# An antibody Fv against a bacterial UPF0033 domain

The N-terminal methionine is the most distinctive residue of this site on a bacterial UPF0033 domain-containing protein, offering both a flexible hydrophobic side chain and an exposed backbone. All structures and binding effects described here are inferred by computation, not observed.

Target sequence: MTEEQLDVKGLLCPMPVIRTQNRVKTLAAGQRLRVVGTDPGMLNDIPAWCRINGHRLVVAERNGGEIVVVMEVGLDG

Starting Fv: VH: DVQLQESGPSLVKPSQTLSLTCSVTGDSIRRRLWSWIRKFPGNRLEYMGYVKNYGKTYYNPSLKSRISITRDTSKNQYYLDLNSVTTEDTATYYCANNNEAYWGQGTLVTVSA VL: DIVLTQSPATLSVTPGNSVSLSCRASQSVSRNLHWYQQKSHESPRLLIKFASESVSGIPSRFSGSGSGTDFTLSINSVETEDFGMYFCQQSKKQPPTFGGGTKLEIK

Numbering is sequential along each chain. Binder residues are marked heavy or light, and all others belong to the target. Each mutant is built on the baseline, the best design so far, and compared with it.

## The N-terminus and the loop around A29

The first mutant is heavy N99->T + light H34->I. Heavy N99, in CDR-H3, rests against target G30, and light H34, in CDR-L1, against M1. Predicted affinity declines sharply from the baseline. No reliable pose emerges. Both replacements are β-branched and may fit poorly, but this pair cannot separate their effects.

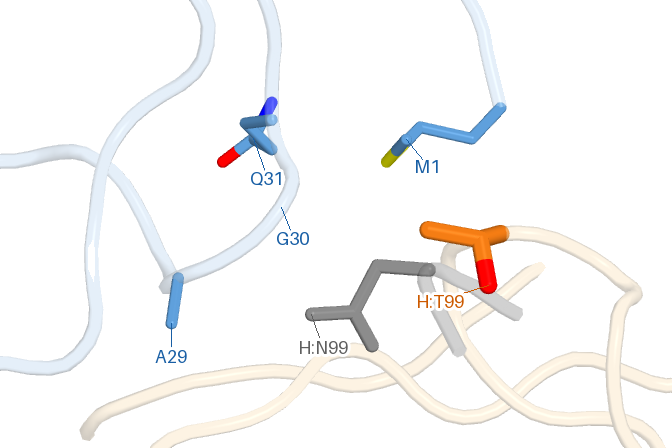
Heavy N99->T near target M1, A29, G30 and Q31, with the old side chain gray, the new one orange and target residues blue. These views use one predicted model apiece and draw its polar contacts as dashes; the discussion ignores those that don't recur across predictions.

Consider heavy L33->I + light H34->L, where heavy L33 of CDR-H1 contacts Q31 and light H34 contacts M1. Predicted affinity is greatly lowered, and the complex cannot be modeled confidently. A second aliphatic replacement of the histidine suggests that hydrophobicity alone does not satisfy M1, although the heavy mutation may contribute.

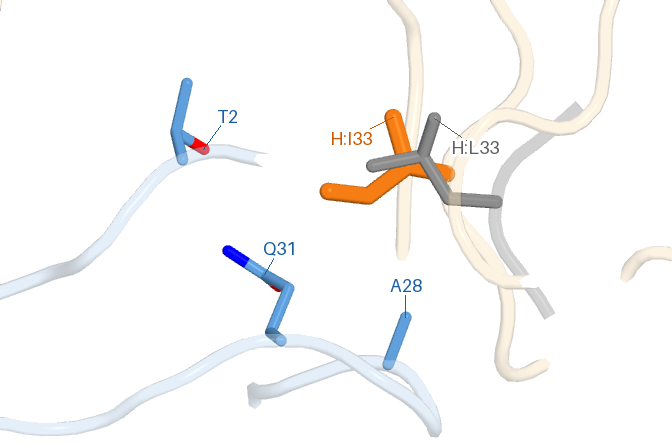
Heavy L33->I near target T2, A28 and Q31.

Heavy R32->P replaces a CDR-H1 arginine that lies against L75. In the model, it severely impairs binding and leaves the pose uncertain. Proline removes the long side chain and restricts the backbone, which could also displace neighboring heavy R31, a hydrogen-bond partner of A29 and L75.

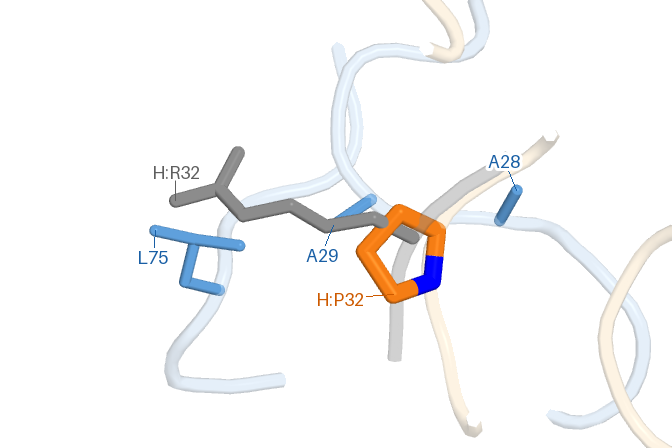
Heavy R32->P near target A28, A29 and L75.

Heavy L33->R + heavy K52->A alters the leucine on Q31 and a CDR-H2 lysine that touches A28 and hydrogen-bonds to Q31 and the T26 backbone. According to the prediction, this mutant binds far worse than the baseline. It has no dependable pose. Alanine cannot make the lysine's bonds and arginine adds bulk and charge, so either could be responsible.

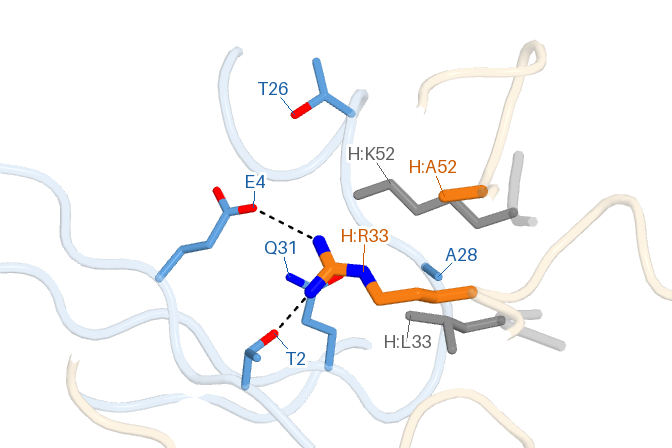
Heavy L33->R + heavy K52->A near target T2, E4, T26, A28 and Q31.

Light S91->T changes a CDR-L3 serine that contacts M1 and hydrogen-bonds to its backbone. The mutant shows essentially no change in predicted affinity. Threonine keeps both interactions, probably because it retains the hydroxyl, and heavy N98 gains a backbone hydrogen bond with M1. The starting design remains the baseline.

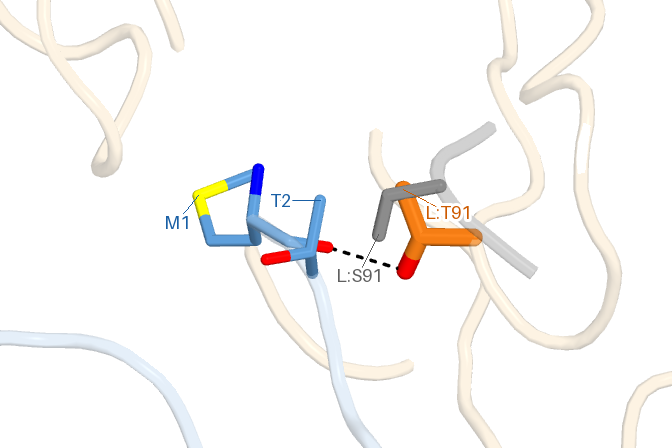
Light S91->T near target M1 and T2.

## CDR-H2 and the light-chain contacts with M1 and R32

In heavy N53->R + light F50->Y, the CDR-H2 asparagine touches A28 and hydrogen-bonds to the L27 backbone, while the CDR-L2 phenylalanine lies against M1 and R32. Predicted affinity improves, and this mutant becomes the baseline.

Heavy R53 contacts T26 and forms a salt bridge with D76. Light Y50 keeps the ring contacts and adds a hydrogen bond to R32. Either could explain the gain, as could wider rearrangement: heavy Y47 and heavy Y50 now reach T2, and the latter hydrogen-bonds to E4. Meanwhile, heavy R31 loses its bond to A29, heavy K52 its bond to Q31, and light L46 its contact with M1.

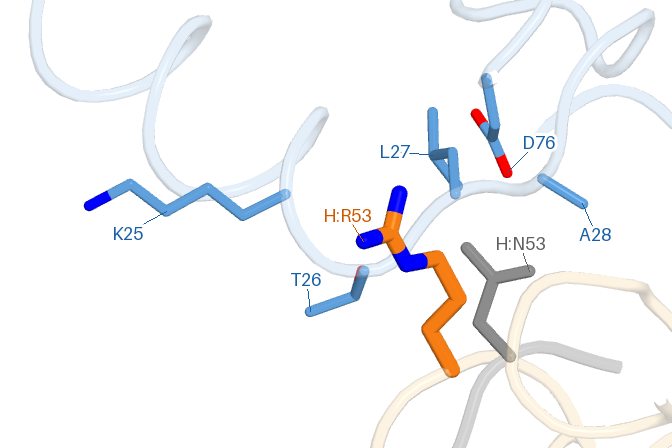
Heavy N53->R near target K25, T26, L27, A28 and D76.

Consider light S91->T again, now that the serine sits against both M1 and T2. Relative to the new baseline, predicted affinity is much lower. Threonine hydrogen-bonds to the M1 backbone but leaves T2, and the heavy chain loses the Y47 contact with T2, the Y50 bond to E4 and the K52 bond to T26. Light L46 regains M1 and light E53 pairs with R56, apparently without compensating. The extra methyl seems tolerable in the starting arrangement but disruptive in this one.

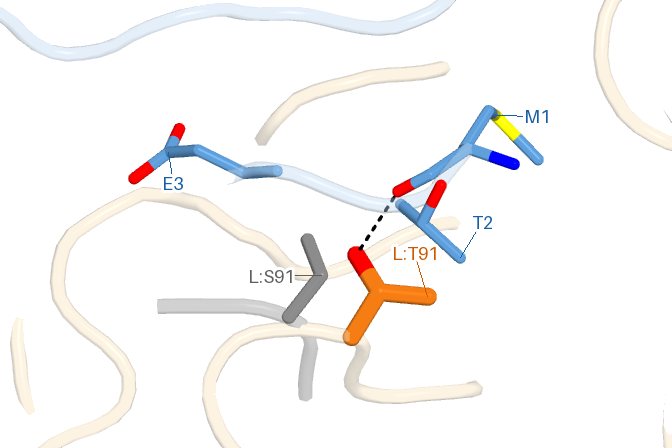
Light S91->T near target M1, T2 and E3.

Heavy K52->F + light Y50->F replaces a lysine that now pairs with E4 and hydrogen-bonds to T26, along with the tyrosine on M1 and R32. Modeled binding is badly impaired, with no trustworthy pose. Phenylalanine can make none of those polar bonds. Since the starting design accommodates light F50, the lysine is the likelier cause, though this is unproven.

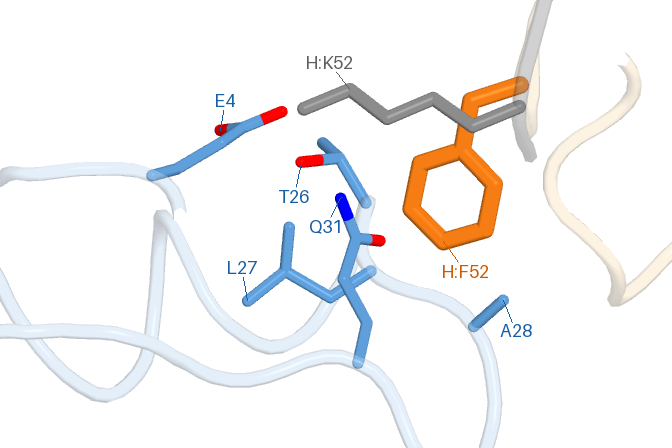
Heavy K52->F, laid onto the baseline pose, near target E4, T26, L27, A28 and Q31.

Light Y50->V + light S91->N changes two residues flanking M1, which also touch R32 and T2, respectively. The prediction has this mutant binding far worse than the baseline. Its placement is unresolved. Valine lacks the ring's broad surface and asparagine may crowd the N-terminus, but neither effect is isolated.

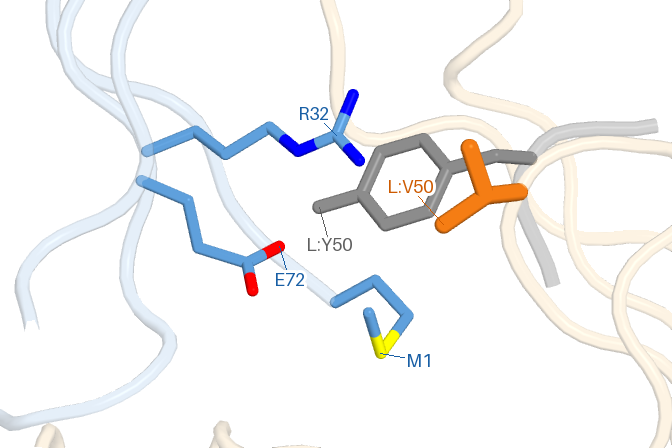
Light Y50->V, laid onto the baseline pose, near target M1, R32 and E72.

## The heavy-chain loops and their light-chain neighbors

Heavy N98->V + heavy N99->D replaces CDR-H3 asparagines that, respectively, hydrogen-bond to the A29 backbone and contact M1. Computed affinity shows little change, so the baseline stands. Valine settles against Q31, while aspartate only grazes M1. Heavy L33 gains L27 and A28 and heavy K52 rests on E4, but the heavy Y47 contact with T2 and the heavy K52 bond to T26 disappear. These exchanges may roughly cancel.

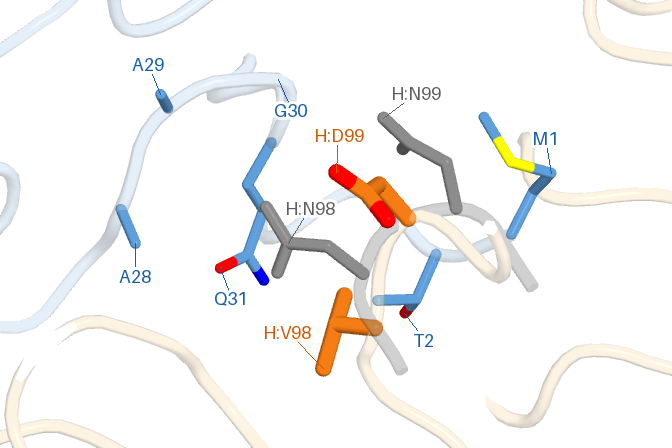
Heavy N98->V + heavy N99->D near target M1, T2, A28, A29, G30 and Q31.

Heavy R53->S + light S30->D changes the arginine on T26 and D76 and a CDR-L1 serine with no stable target contact. Predicted affinity declines steeply. Heavy S53 still touches T26 but cannot pair with D76, while light D30 forms a salt bridge with R34. Contacts around T2 shift, and light N32 loses its hydrogen bond to E3. The new bridge apparently fails to offset the losses, and either mutation could be at fault.

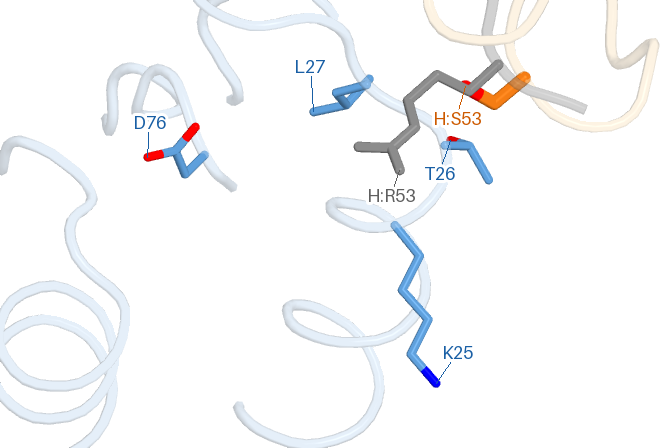
Heavy R53->S near target K25, T26, L27 and D76.

Consider heavy R31->K, at a CDR-H1 position resting against D76. Predicted affinity is neither appreciably raised nor lowered, and the mutation is not kept. Lysine merely brushes A28, suggesting that the arginine's contact with D76 contributes little in this baseline.

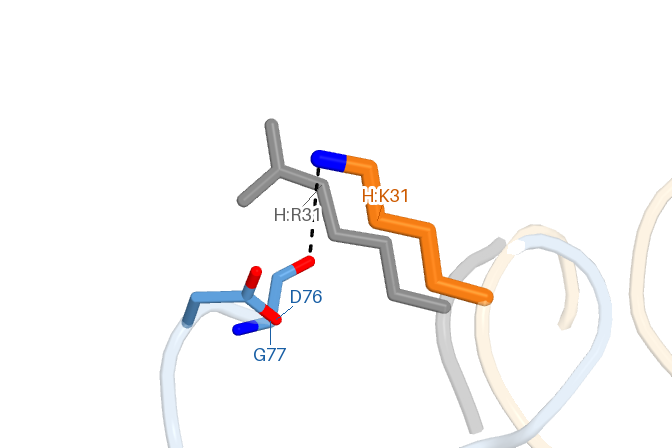
Heavy R31->K near target D76 and G77.

Heavy R31->G + light S91->W removes that same arginine and enlarges the serine beside M1 and T2. The pair is modeled to impair binding severely, and no convincing pose is found. Tryptophan plausibly overfills a space where even threonine is costly in this baseline, although glycine may also loosen CDR-H1.

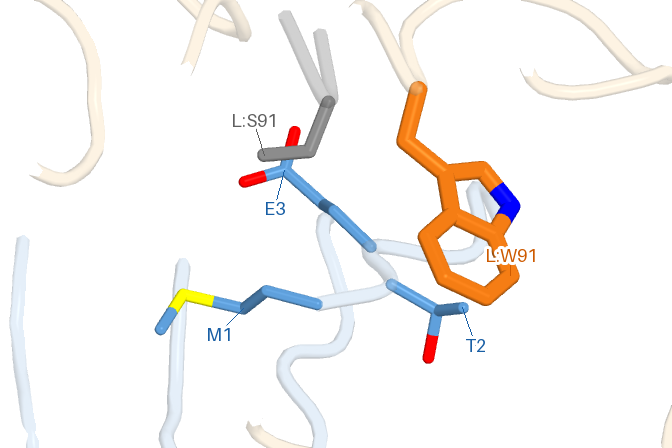
Light S91->W near target M1, T2 and E3.

## Aromatic residues in the light chain and CDR-H1

Light H34->I, on its own, replaces the histidine against M1. According to the prediction, the mutant binds far worse than the baseline. It yields no reliable pose. This mutation is therefore sufficient for a large loss here, and the flat, polar imidazole probably suits the N-terminus better than either aliphatic side chain tried.

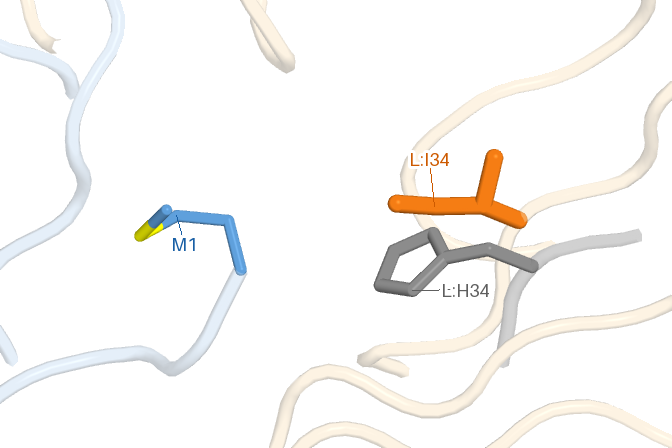
Light H34->I beside target M1.

Light Y50->F + light Q94->E changes the tyrosine on M1 and R32 and a CDR-L3 glutamine at the fringe of E3 and E4. The mutant shows a large loss of predicted affinity, and its pose is uncertain. Glutamate may be repelled by the two target carboxylates, while loss of the hydroxyl that bonds to R32 may also matter.

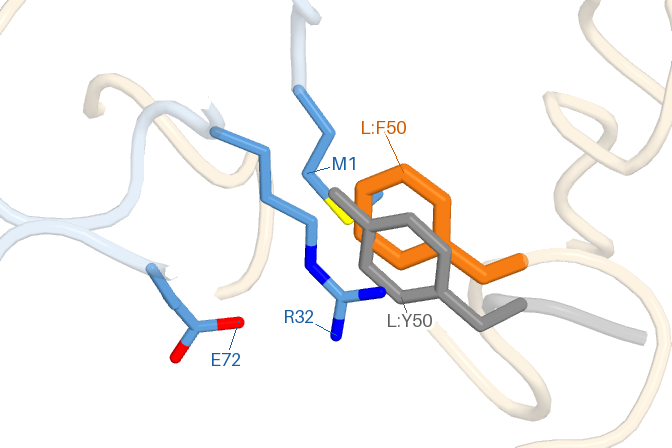
Light Y50->F near target M1, R32 and E72.

Light Y50->W puts a larger ring at the same position on M1 and R32. Predicted affinity scarcely departs from the baseline, which is retained. Tryptophan contacts both residues without the hydrogen bond to R32, so that bond seems dispensable when a broad ring is present. New heavy-chain contacts with T26, G30 and Q31 may help compensate.

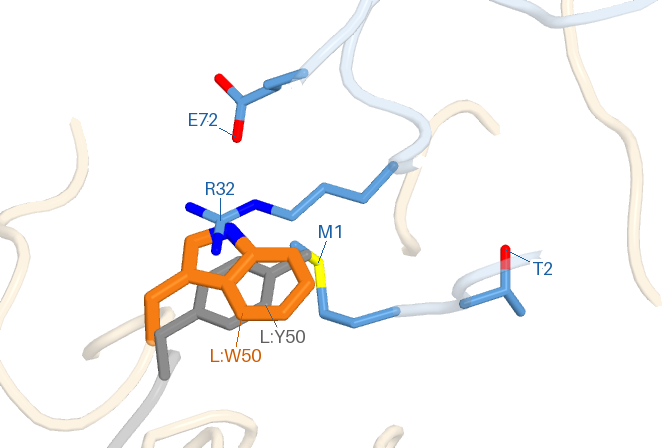
Light Y50->W near target M1, T2, R32 and E72.

Consider heavy W34->S, at a CDR-H1 position with no stable target contact. Predicted affinity is greatly raised, and the mutation is kept. The serine makes no steady contact either. However, heavy R31 regains its backbone hydrogen bond with A29, heavy L33 reaches A28, and heavy N99 bonds to the A29 backbone. The effect is presumably indirect, with the smaller side chain letting the loops settle against the target.

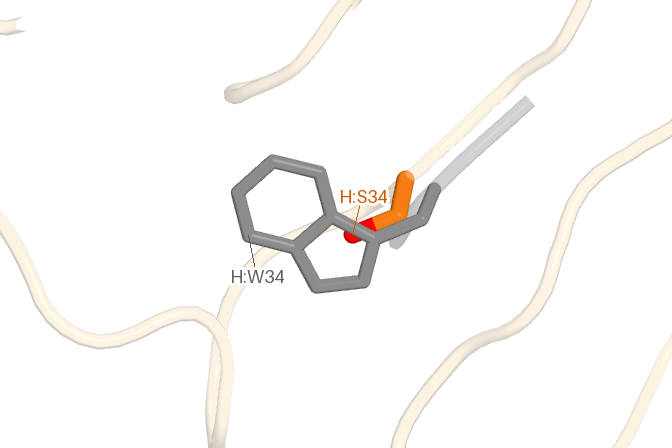
Heavy W34->S, with no target residue close enough to be drawn.

## What the target wants from a binder

The best design carries heavy W34->S + heavy N53->R + light F50->Y. It has a confidently modeled interface and is predicted to bind far better than the starting Fv.

Final Fv: VH: DVQLQESGPSLVKPSQTLSLTCSVTGDSIRRRLSSWIRKFPGNRLEYMGYVKRYGKTYYNPSLKSRISITRDTSKNQYYLDLNSVTTEDTATYYCANNNEAYWGQGTLVTVSA VL: DIVLTQSPATLSVTPGNSVSLSCRASQSVSRNLHWYQQKSHESPRLLIKYASESVSGIPSRFSGSGSGTDFTLSINSVETEDFGMYFCQQSKKQPPTFGGGTKLEIK

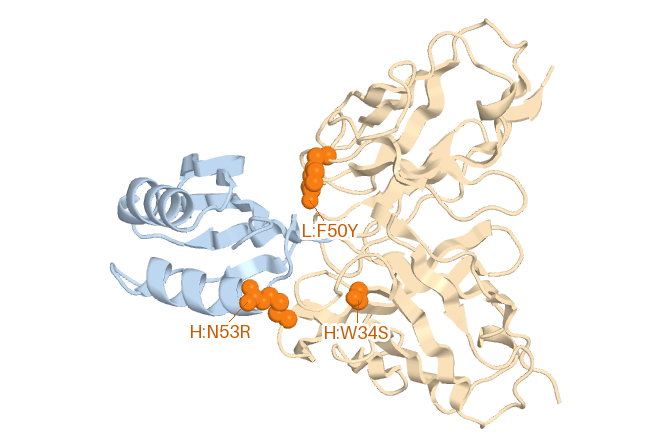
The final complex, with the target pale blue, the binder pale orange and side chains that differ from the start as orange spheres.

The predictions favor enclosing M1 with histidine at light 34, a small serine at light 91 and an aromatic ring at light 50, where tyrosine or tryptophan also covers R32. Light E53 supplies a countercharge for R32, while light Y36, light Q89 and heavy E100 hydrogen-bond to the M1 backbone.

On the heavy side, they favor K52 between E4 and T26, and a CDR-H1 that meets A28 and the A29 backbone, aided indirectly by serine at heavy 34. Heavy R53 lies along T26, L27 and A28 in the final model, where its earlier salt bridge with D76 is absent.

The models argue against isoleucine at light 34, proline at heavy 32 and, once light S91 contacts T2, extra bulk there. Paired mutants suggest, less firmly, avoiding the loss of heavy K52, heavy R53 or the light 50 ring, and avoiding added negative charge near E3 and E4.